The binder, a nanobody, covers a mostly helical face of ClpS, the ATP-dependent Clp protease adapter protein from Cyanophyceae. Methionines and aliphatic side chains share this surface with several acidic residues. All structures and binding effects here are model predictions, and experiments might show otherwise.

Target sequence: MSTSISTIEKPSVSTVRKIAPRYRVLLHNDDFNSMEYVVEALIETVPSLTAPQAIDIMMQTHNTGIGLVIVCEMEHAEFYCEGLKGKGLTSTIEPEE

Starting binder: QVQLQESGGGLVQPGGSLRLSCAASGSIFNILVAGWYRQPPGKQREWVATIFRLGTTFYADSVKGRFAISRDNAKNTVYLQMNDLKPEDTAVYYCNARTRGGESWGQGTQVTVSS

The predicted pose of the binder on its target:
Amino acid sequence: MSTSISTIEKPSVSTVRKIAPRYRVLLHNDDFNSMEYVVEALIETVPSLTAPQAIDIMMQTHNTGIGLVIVCEMEHAEFYCEGLKGKGLTSTIEPEE
Amino acid sequence: QVQLQESGGGLVQPGGSLRLSCAASGSIFNILVAGWYRQPPGKQREWVATIFRLGTTFYADSVKGRFAISRDNAKNTVYLQMNDLKPEDTAVYYCNARTRGGESWGQGTQVTVSS
């Protein structure tokens, strides 16, 4: 499964599953929010991020259109994604695969 | 790519001050984010300070209140004013610039704080 989707995909148990899948939390570029605001929003929403990590993510997003915020288990990824959206940013999640 | 050259490092006593300079080749207006990093002896490189093109700054907790980052567009230069220096500030200091085309690093300048 390599397709990114905007709806939450519930994990399923299968006979080949060995480790619960992890999810990427992605940030998408926008023209409405300042670079400084994006950095502050990242730090506030994802407490494990340091300022330089948030700056790196913001710059990746600005330069390429998409930035990798964090890789974590599904419940945390959903929480962070919703937090970023609540701050006016554009965020999605996808399986790490 | 922007080329960066640091200067202003040296040996200083605790409590002293130094000003580091980072001269940028080409137009500094292409530099969206500039920053200073440092690598203490035997440790990993760590972030010190950042300045955005529009002037907003961020500082590591360990240097907040003692260090000041600034940029001078007329001189195509980014500065780090370091006051109240401590032995823990001993490191090679690197300038970093981020443009739409990517990231550039200087060669580094040594700062040694010793009595």
């Amino acid at each position: 499964m390599s397709t990114s989707i905007s709806t939450i995909e519930k994990p399923s148990v299968s006979t080949v599953r060995k480790i619960a899948p992890r999810y990427r939390v992605l940030l998408h570029n926008d023209d409405f929010n300042s670079m400084e605001y994006v950095v502050e929003a990242l730090i506030e929403t994802v407490p494990s991020l340091t300022a330089p990590q948030a700056i790196d993510i913001m710059m990746q997003t600005h330069n390429t259109g998409i930035g990798l915020v964090i890789v974590c288990e599904m419940e945390h990824a959903e929480f962070y994604c919703e937090g970023l959206k609540g701050k006016g940013l554009t965020s999605t999640i996808e399986p790490e695969e | 790519q922007v080329q960066l050259q640091e200067s202003g490092g040296g040996l200083v006593q605790p409590g002293g001050s130094l000003r580091l300079s980072c001269a940028a080749s080409g137009s500094i207006f292409n530099i969206l984010v500039a920053g200073w990093y440092r690598q203490p002896p035997g440790k990993q490189r760590e972030w010190v300070a950042t300045i955005f093109r529009l002037g907003t700054t961020f500082y590591a907790d360990s240097v907040k209140g003692r260090f000041a980052i600034s940029r001078d567009n007329a001189k195509n230069t980014v500065y780090l004013q370091m006051n109240d220096l401590k032995p823990e500030d001993t490191a090679v200091y690197y300038c970093n610039a981020r443009t739409r085309g990517g990231e550039s690093w200087g060669q580094g300048t040594q700062v040694t704080v010793s009595s």

Numbering is sequential along each chain and follows no antibody scheme. Each variant mutates the parent sequence, the best binder so far, and is compared with it.

## Variant 1: L54Q+T99V

Leu54 in CDR2 grazes target Glu36, and Thr99 in CDR3 grazes target Met59 and Asn63. L54Q+T99V is predicted to be favorable for binding and is carried forward. Gln54 rests against Glu36, Val99 stays peripheral, and binder Gly101 gains a backbone hydrogen bond to Asn63. An amide plausibly suits the acidic neighbor better than leucine, though either mutation could be responsible.

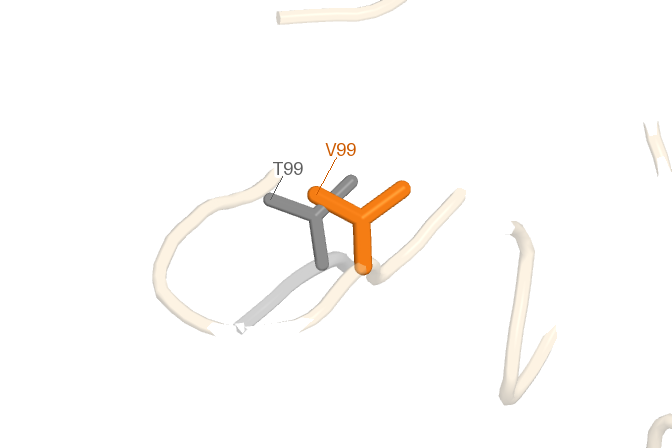
T99V, with the old side chain gray and the new one orange; target residues, blue in close-ups, are too distant to appear here. Only one of the repeated predictions is pictured each time, with dashes for its possible hydrogen bonds; only those that persist from model to model count as bonds in the text.

## Variant 2: T50R

Binder Thr50 in CDR2 lies against target Ile55. The model returns greatly impaired binding for T50R, so threonine stays. The binder can no longer be placed reliably, probably because a long, charged side chain fits poorly against this nonpolar spot.

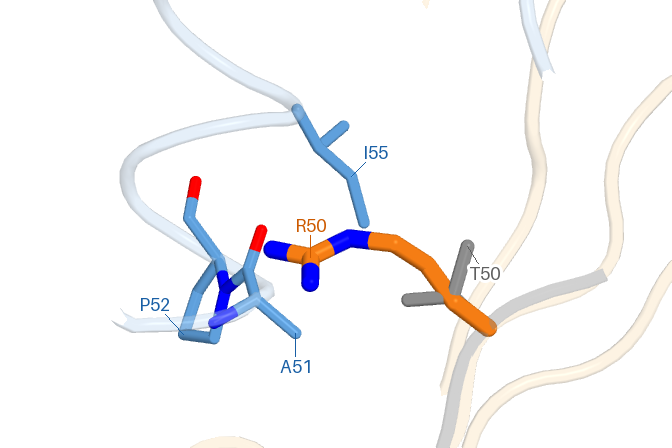
T50R laid onto the parent's pose, near target Ala51, Pro52 and Ile55.

## Variant 3: F52R+F58Y+G101N

In CDR2, Phe52 covers target Met35, Glu36, Val39 and Met58, and Phe58 also meets Val39. Gly101 makes its backbone bond to target Asn63. In this model, the mutations leave the binder much worse at binding, and they are discarded. No dependable pose emerges. Putting charge on a largely hydrophobic patch is a plausible cause, but F52R is not tested alone.

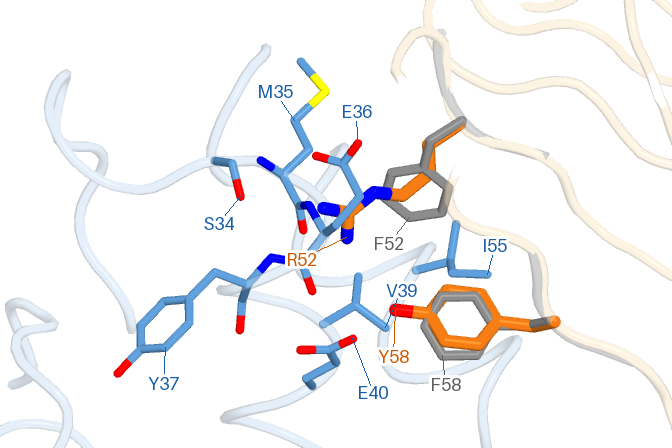
F52R+F58Y laid onto the parent's pose, near target Met35, Glu36, Val39 and Glu40.

## Variant 4: V33N+T50L+R100Q

Val33 in CDR1 skims target Ile55, Met58 and Met59. Binder Thr50 contacts Ile55, and Arg100 in CDR3 hydrogen-bonds to target His62. Compared with the parent sequence, this set produces far looser predicted binding and is dropped. The binder's placement is uncertain, so contacts cannot tell us which mutation hurts.

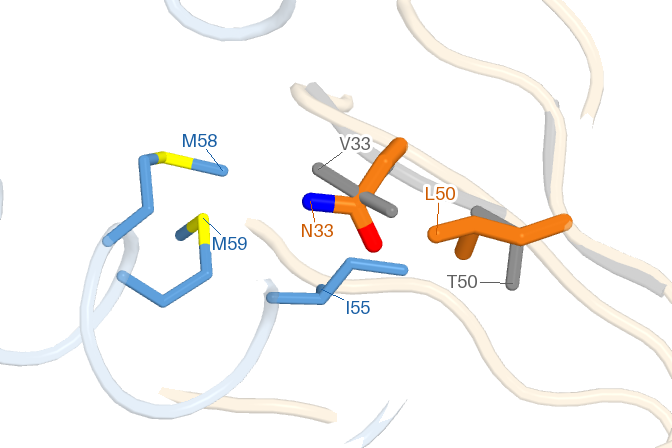
V33N+T50L laid onto the parent's pose, near target Ile55, Met58 and Met59.

## Variant 5: R100S

Here Arg100, the hydrogen-bond partner of target His62, changes alone. Given R100S, predicted binding rises, and serine enters the parent sequence. Ser100 keeps the hydrogen bond, and binder Leu32 now also reaches His62. In this pose, a small polar group apparently suffices.

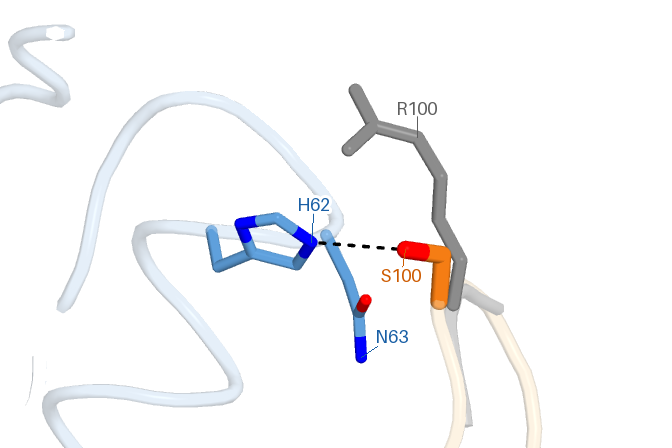
R100S beside target His62 and Asn63.

## Variant 6: F52Y+Q54Y+R98M

Phe52 sits on the patch around target Met35, while Gln54 now only brushes target Glu36. Arg98 in CDR3 forms a salt bridge with target Asp56 and leans on Met59. The variant's modelled binding falls far short of the parent sequence, which stands. No convincing pose is found. Losing the salt bridge or burying a hydroxyl at position 52 could each be costly.

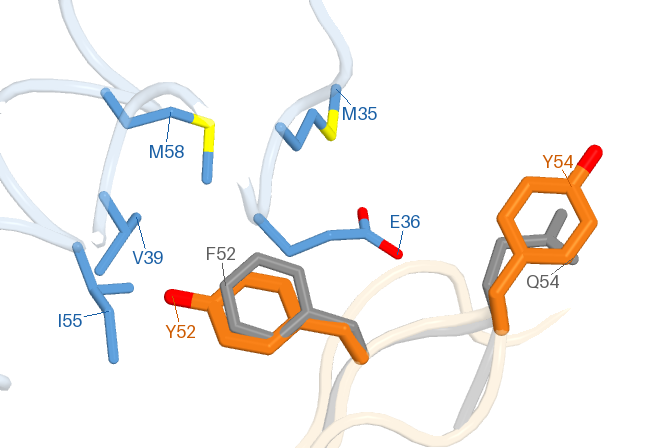
F52Y+Q54Y laid onto the parent's pose, near target Met35, Glu36, Val39 and Met58.

## Variant 7: L32F+V33A+F52L

Leu32 in CDR1 contacts target Met35 and His62, Val33 skims the helix bearing target Ile55, and Phe52 covers target Met35, Glu36, Val39 and Met58. The combination is computed to be favorable for binding and is kept.

The pose shifts. Phe32 now covers Phe52's former partners plus Ile55, Leu52 retains Glu36 and Val39, and Ala33 just grazes Ile55. Binder Arg53 gains a salt bridge to Glu36, binder Thr50 moves from Ile55 to target Ala51, and framework Trp47 reaches target Thr50. The mutations may cooperate, with two smaller side chains making room for a ring supplied by CDR1.

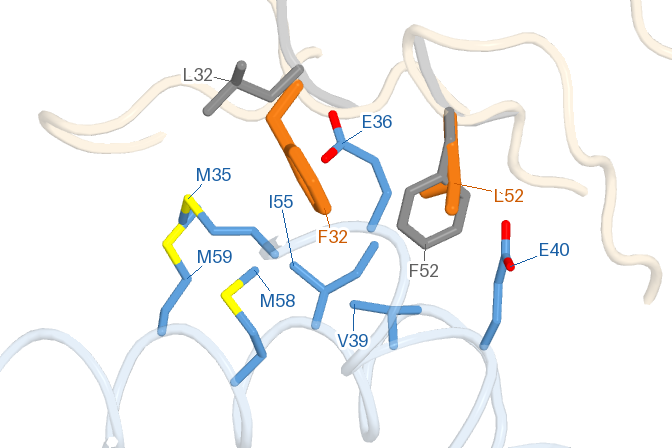
L32F+F52L, with the old binder laid onto the new pose, near target Met35, Val39, Ile55 and Met58.

## Variant 8: F58V+V99M

Phe58 now rests on target Ile43 and Ala51, and Val99 lightly touches target Met59. The model reports impaired binding for F58V+V99M, and neither is retained. Both new side chains keep those partners, while binder Phe32 trades target Val39 for Met59. These small changes do not clearly explain the loss.

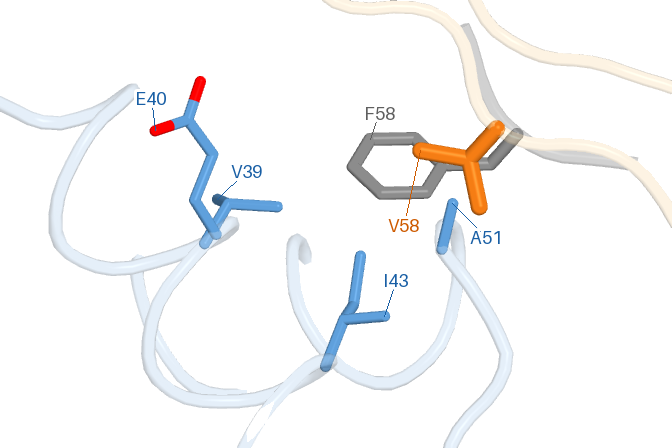
F58V beside target Val39, Glu40, Ile43 and Ala51.

## Variant 9: L52R+F58L+R98H

Leu52 contacts target Glu36 and Val39, and Phe58 contacts target Ile43 and Ala51. Arg98 lies along target Ile55 and pairs with Asp56. In the model, these mutations appear to make a much poorer binder, so the parent sequence stands. The pose is unresolved. Arginine at 52 and loss of Arg98 have each accompanied a large drop before, making both suspects.

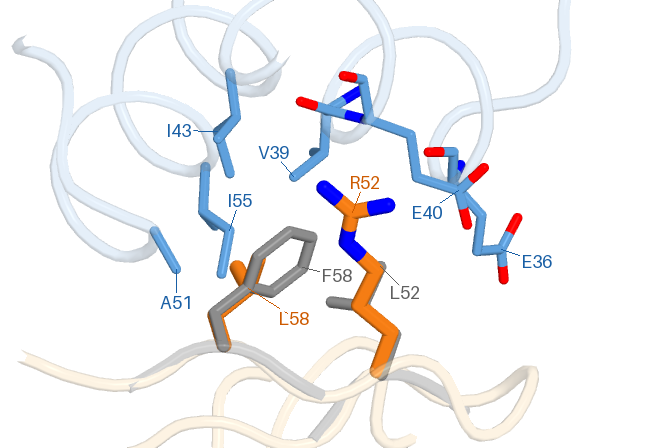
L52R+F58L laid onto the parent's pose, near target Glu36, Val39, Ile43 and Ala51.

## Variant 10: T56K+F58T+S100R

Thr56 in CDR2 hydrogen-bonds to target Glu40, Phe58 lies on target Ile43 and Ala51, and Ser100 no longer has a steady partner. Relative to the parent sequence, the three produce tighter predicted binding and are carried forward.

Lys56 lies along Glu40 and forms a salt bridge with target Glu44, while Thr58 only skims the ring's former partners. Arg100 meets target Met35 and hydrogen-bonds to His62, and binder Gln54 gains a bond to the backbone of target Glu36. Added positive charge probably suits this acidic face. The earlier pose shift may explain why arginine is now acceptable at 100, though its contribution is not isolated.

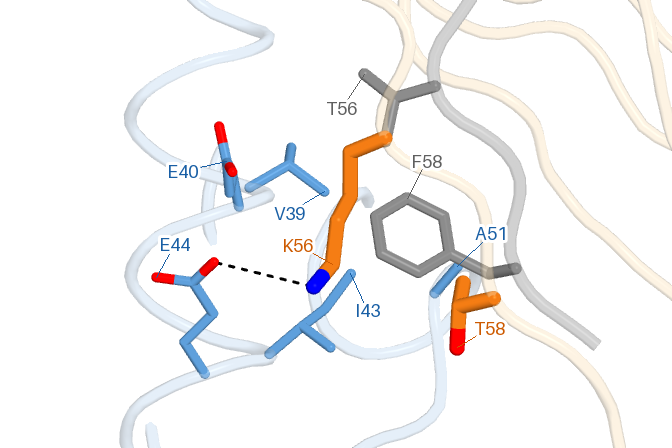
T56K+F58T beside target Glu40, Ile43, Glu44 and Ala51.

## Variant 11: R53Y

Arg53 in CDR2 lies against target Glu36 and forms a salt bridge with it. With R53Y, computed binding drops sharply, so arginine stays. Tyr53 still contacts Glu36 but cannot pair with its charge, and binder Gln54 loses its hydrogen bonds to target Glu36 and Glu40. Arg53 seems to support a polar network that bulk alone cannot maintain.

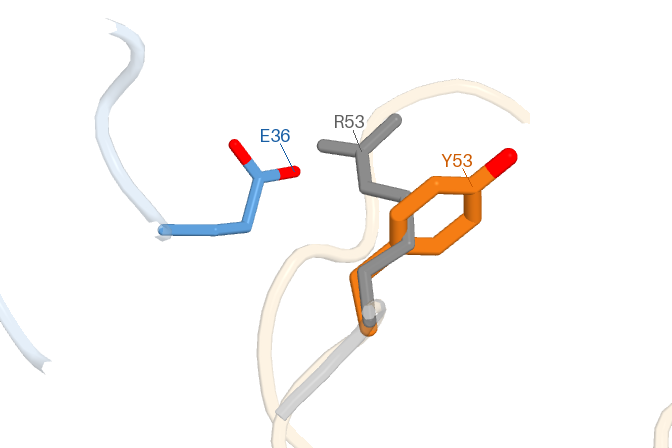
R53Y beside target Glu36.

## Variant 12: F32L+T58S+R100S

Phe32 spans target Met35, Ile55 and Met58, Thr58 skims target Ile43 and Ala51, and Arg100 engages target Met35 and His62. This variant greatly underperforms the parent sequence in predicted binding and is set aside. Leu32 keeps only Met35, Ser58 grazes Ala51, and Ser100 loses the His62 bond. Framework Tyr37 also leaves target Pro52. Thinner hydrophobic packing is a likely contributor.

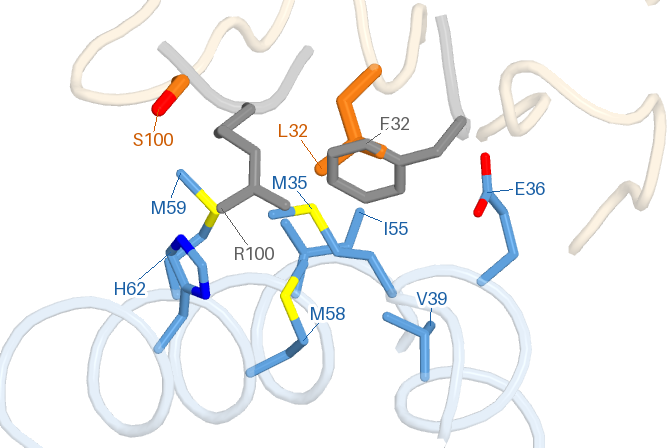
F32L+R100S beside target Met35, Ile55, Met58 and His62.

## Variant 13: F32L+R100Y

Phe32 again starts on the hydrophobic patch, with Arg100 on target Met35 and His62. F32L+R100Y is predicted to be strongly unfavorable for binding and is not kept. Leu32 touches target Glu36 and Ile55 but neither methionine, while Tyr100 lies on target Met35 and Met59 and hydrogen-bonds to Glu36. Binder Lys56 loses its salt bridge. With Phe52 gone, leucine at 32 may be too small to fill the patch.

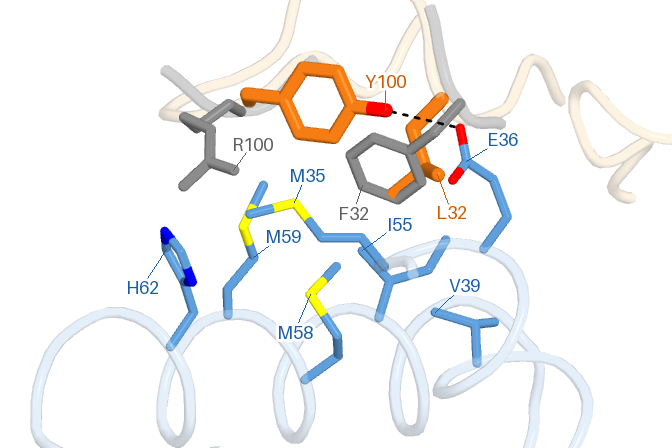
F32L+R100Y beside target Met35, Glu36, Ile55 and Met59.

## Variant 14: R53K+K56I+R100Y

Arg53 and Lys56 pair with target Glu36 and Glu44, respectively, and Arg100 bonds to target His62. The model gives severely impaired binding for this set, leaving the parent sequence unchanged. Lys53 still touches Glu36, Ile56 touches target Glu40, and Tyr100 keeps the His62 bond. Both salt bridges are gone, however, which probably matters even though position 53 remains positive.

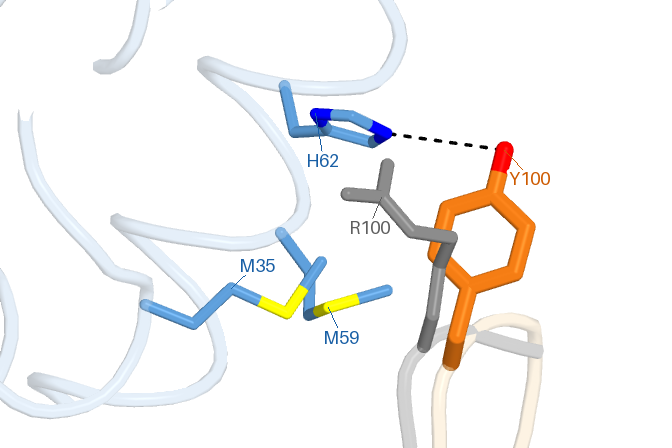
R100Y beside target Met35, Met59 and His62.

## Variant 15: N30G+Q54R+R100S

Asn30 in CDR1 has no stable target contact. Gln54 hydrogen-bonds to target Glu40 and the Glu36 backbone, and Arg100 engages target Met35 and His62. As modelled, the mutations leave the binder worse at binding, and none is adopted. Gly30 remains free, Arg54 forms a salt bridge with Glu40 but lacks the backbone bond, and Ser100 keeps only Met35. The new charge pair may not repay the lost hydrogen bonds.

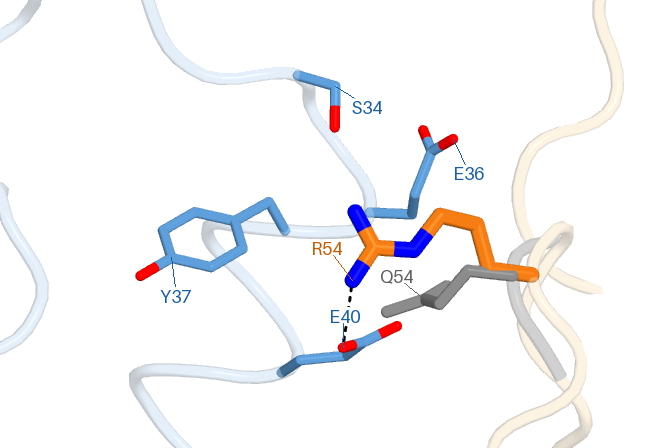
Q54R beside target Ser34, Glu36, Tyr37 and Glu40.

## Variant 16: F32I+L52N+Q54N

Phe32 covers target Met35, Ile55 and Met58, Leu52 rests on target Val39 and Glu40, and Gln54 bonds to target Glu36 and Glu40. Against the parent sequence, these mutations produce much looser predicted binding and are discarded. The model settles on no reliable pose. Losing the ring, making position 52 polar and shortening the amide could all contribute.

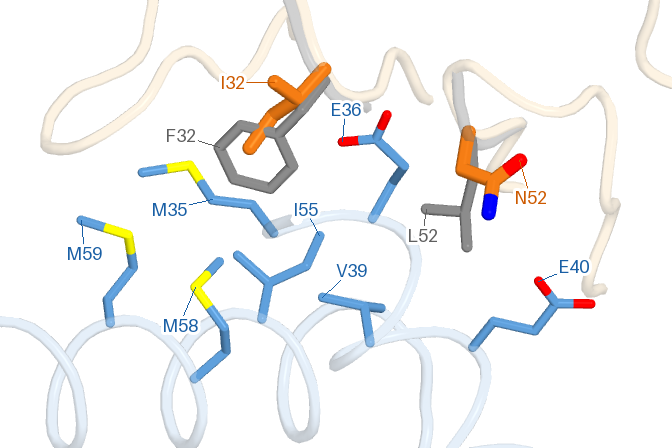
F32I+L52N laid onto the parent's pose, near target Met35, Val39, Ile55 and Met58.

## The final design and what the target favors

Variant 10 is the best overall, with far better predicted binding than the start and a confidently modelled interface. It carries L32F+V33A+F52L+L54Q+T56K+F58T+T99V, with position 100 back to arginine.

Final binder: QVQLQESGGGLVQPGGSLRLSCAASGSIFNIFAAGWYRQPPGKQREWVATILRQGKTTYADSVKGRFAISRDNAKNTVYLQMNDLKPEDTAVYYCNARVRGGESWGQGTQVTVSS

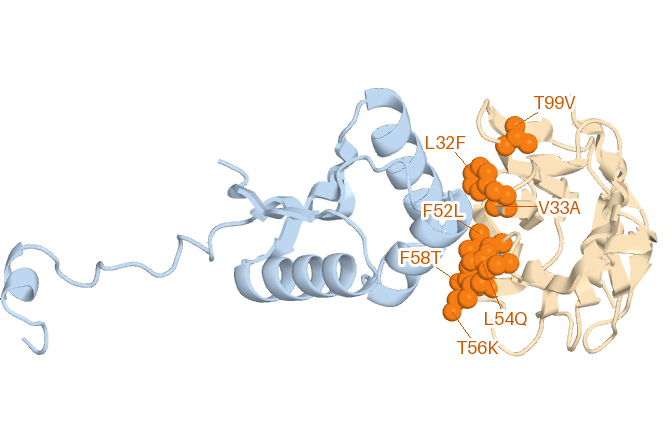
The final complex, with the target pale blue, the binder pale orange and side chains that differ from the start as orange spheres.

The predictions favor a hydrophobic center with charged and polar partners around it. In the center, they favor an aromatic ring, here Phe32, on target Met35, Ile55 and Met58, with nonpolar Leu52 on target Val39. Binder Tyr37, Trp47 and the compact Thr50 cover the area around target Ala51 and Pro52.

At the rim, they favor binder Arg53, Lys56 and Arg98 opposite target Glu36, Glu44 and Asp56, respectively, although only Arg53 is tested alone. Gln54 adds hydrogen bonds to target Glu36 and Glu40. Position 100 suits a polar group that reaches target His62, serine or arginine depending on the pose.

The clearest things to avoid are arginine at binder position 50 and tyrosine at 53. Combined mutations also argue against charged or polar residues at 52, replacing Arg98, and shrinking Phe32 once it is the ring covering the hydrophobic patch.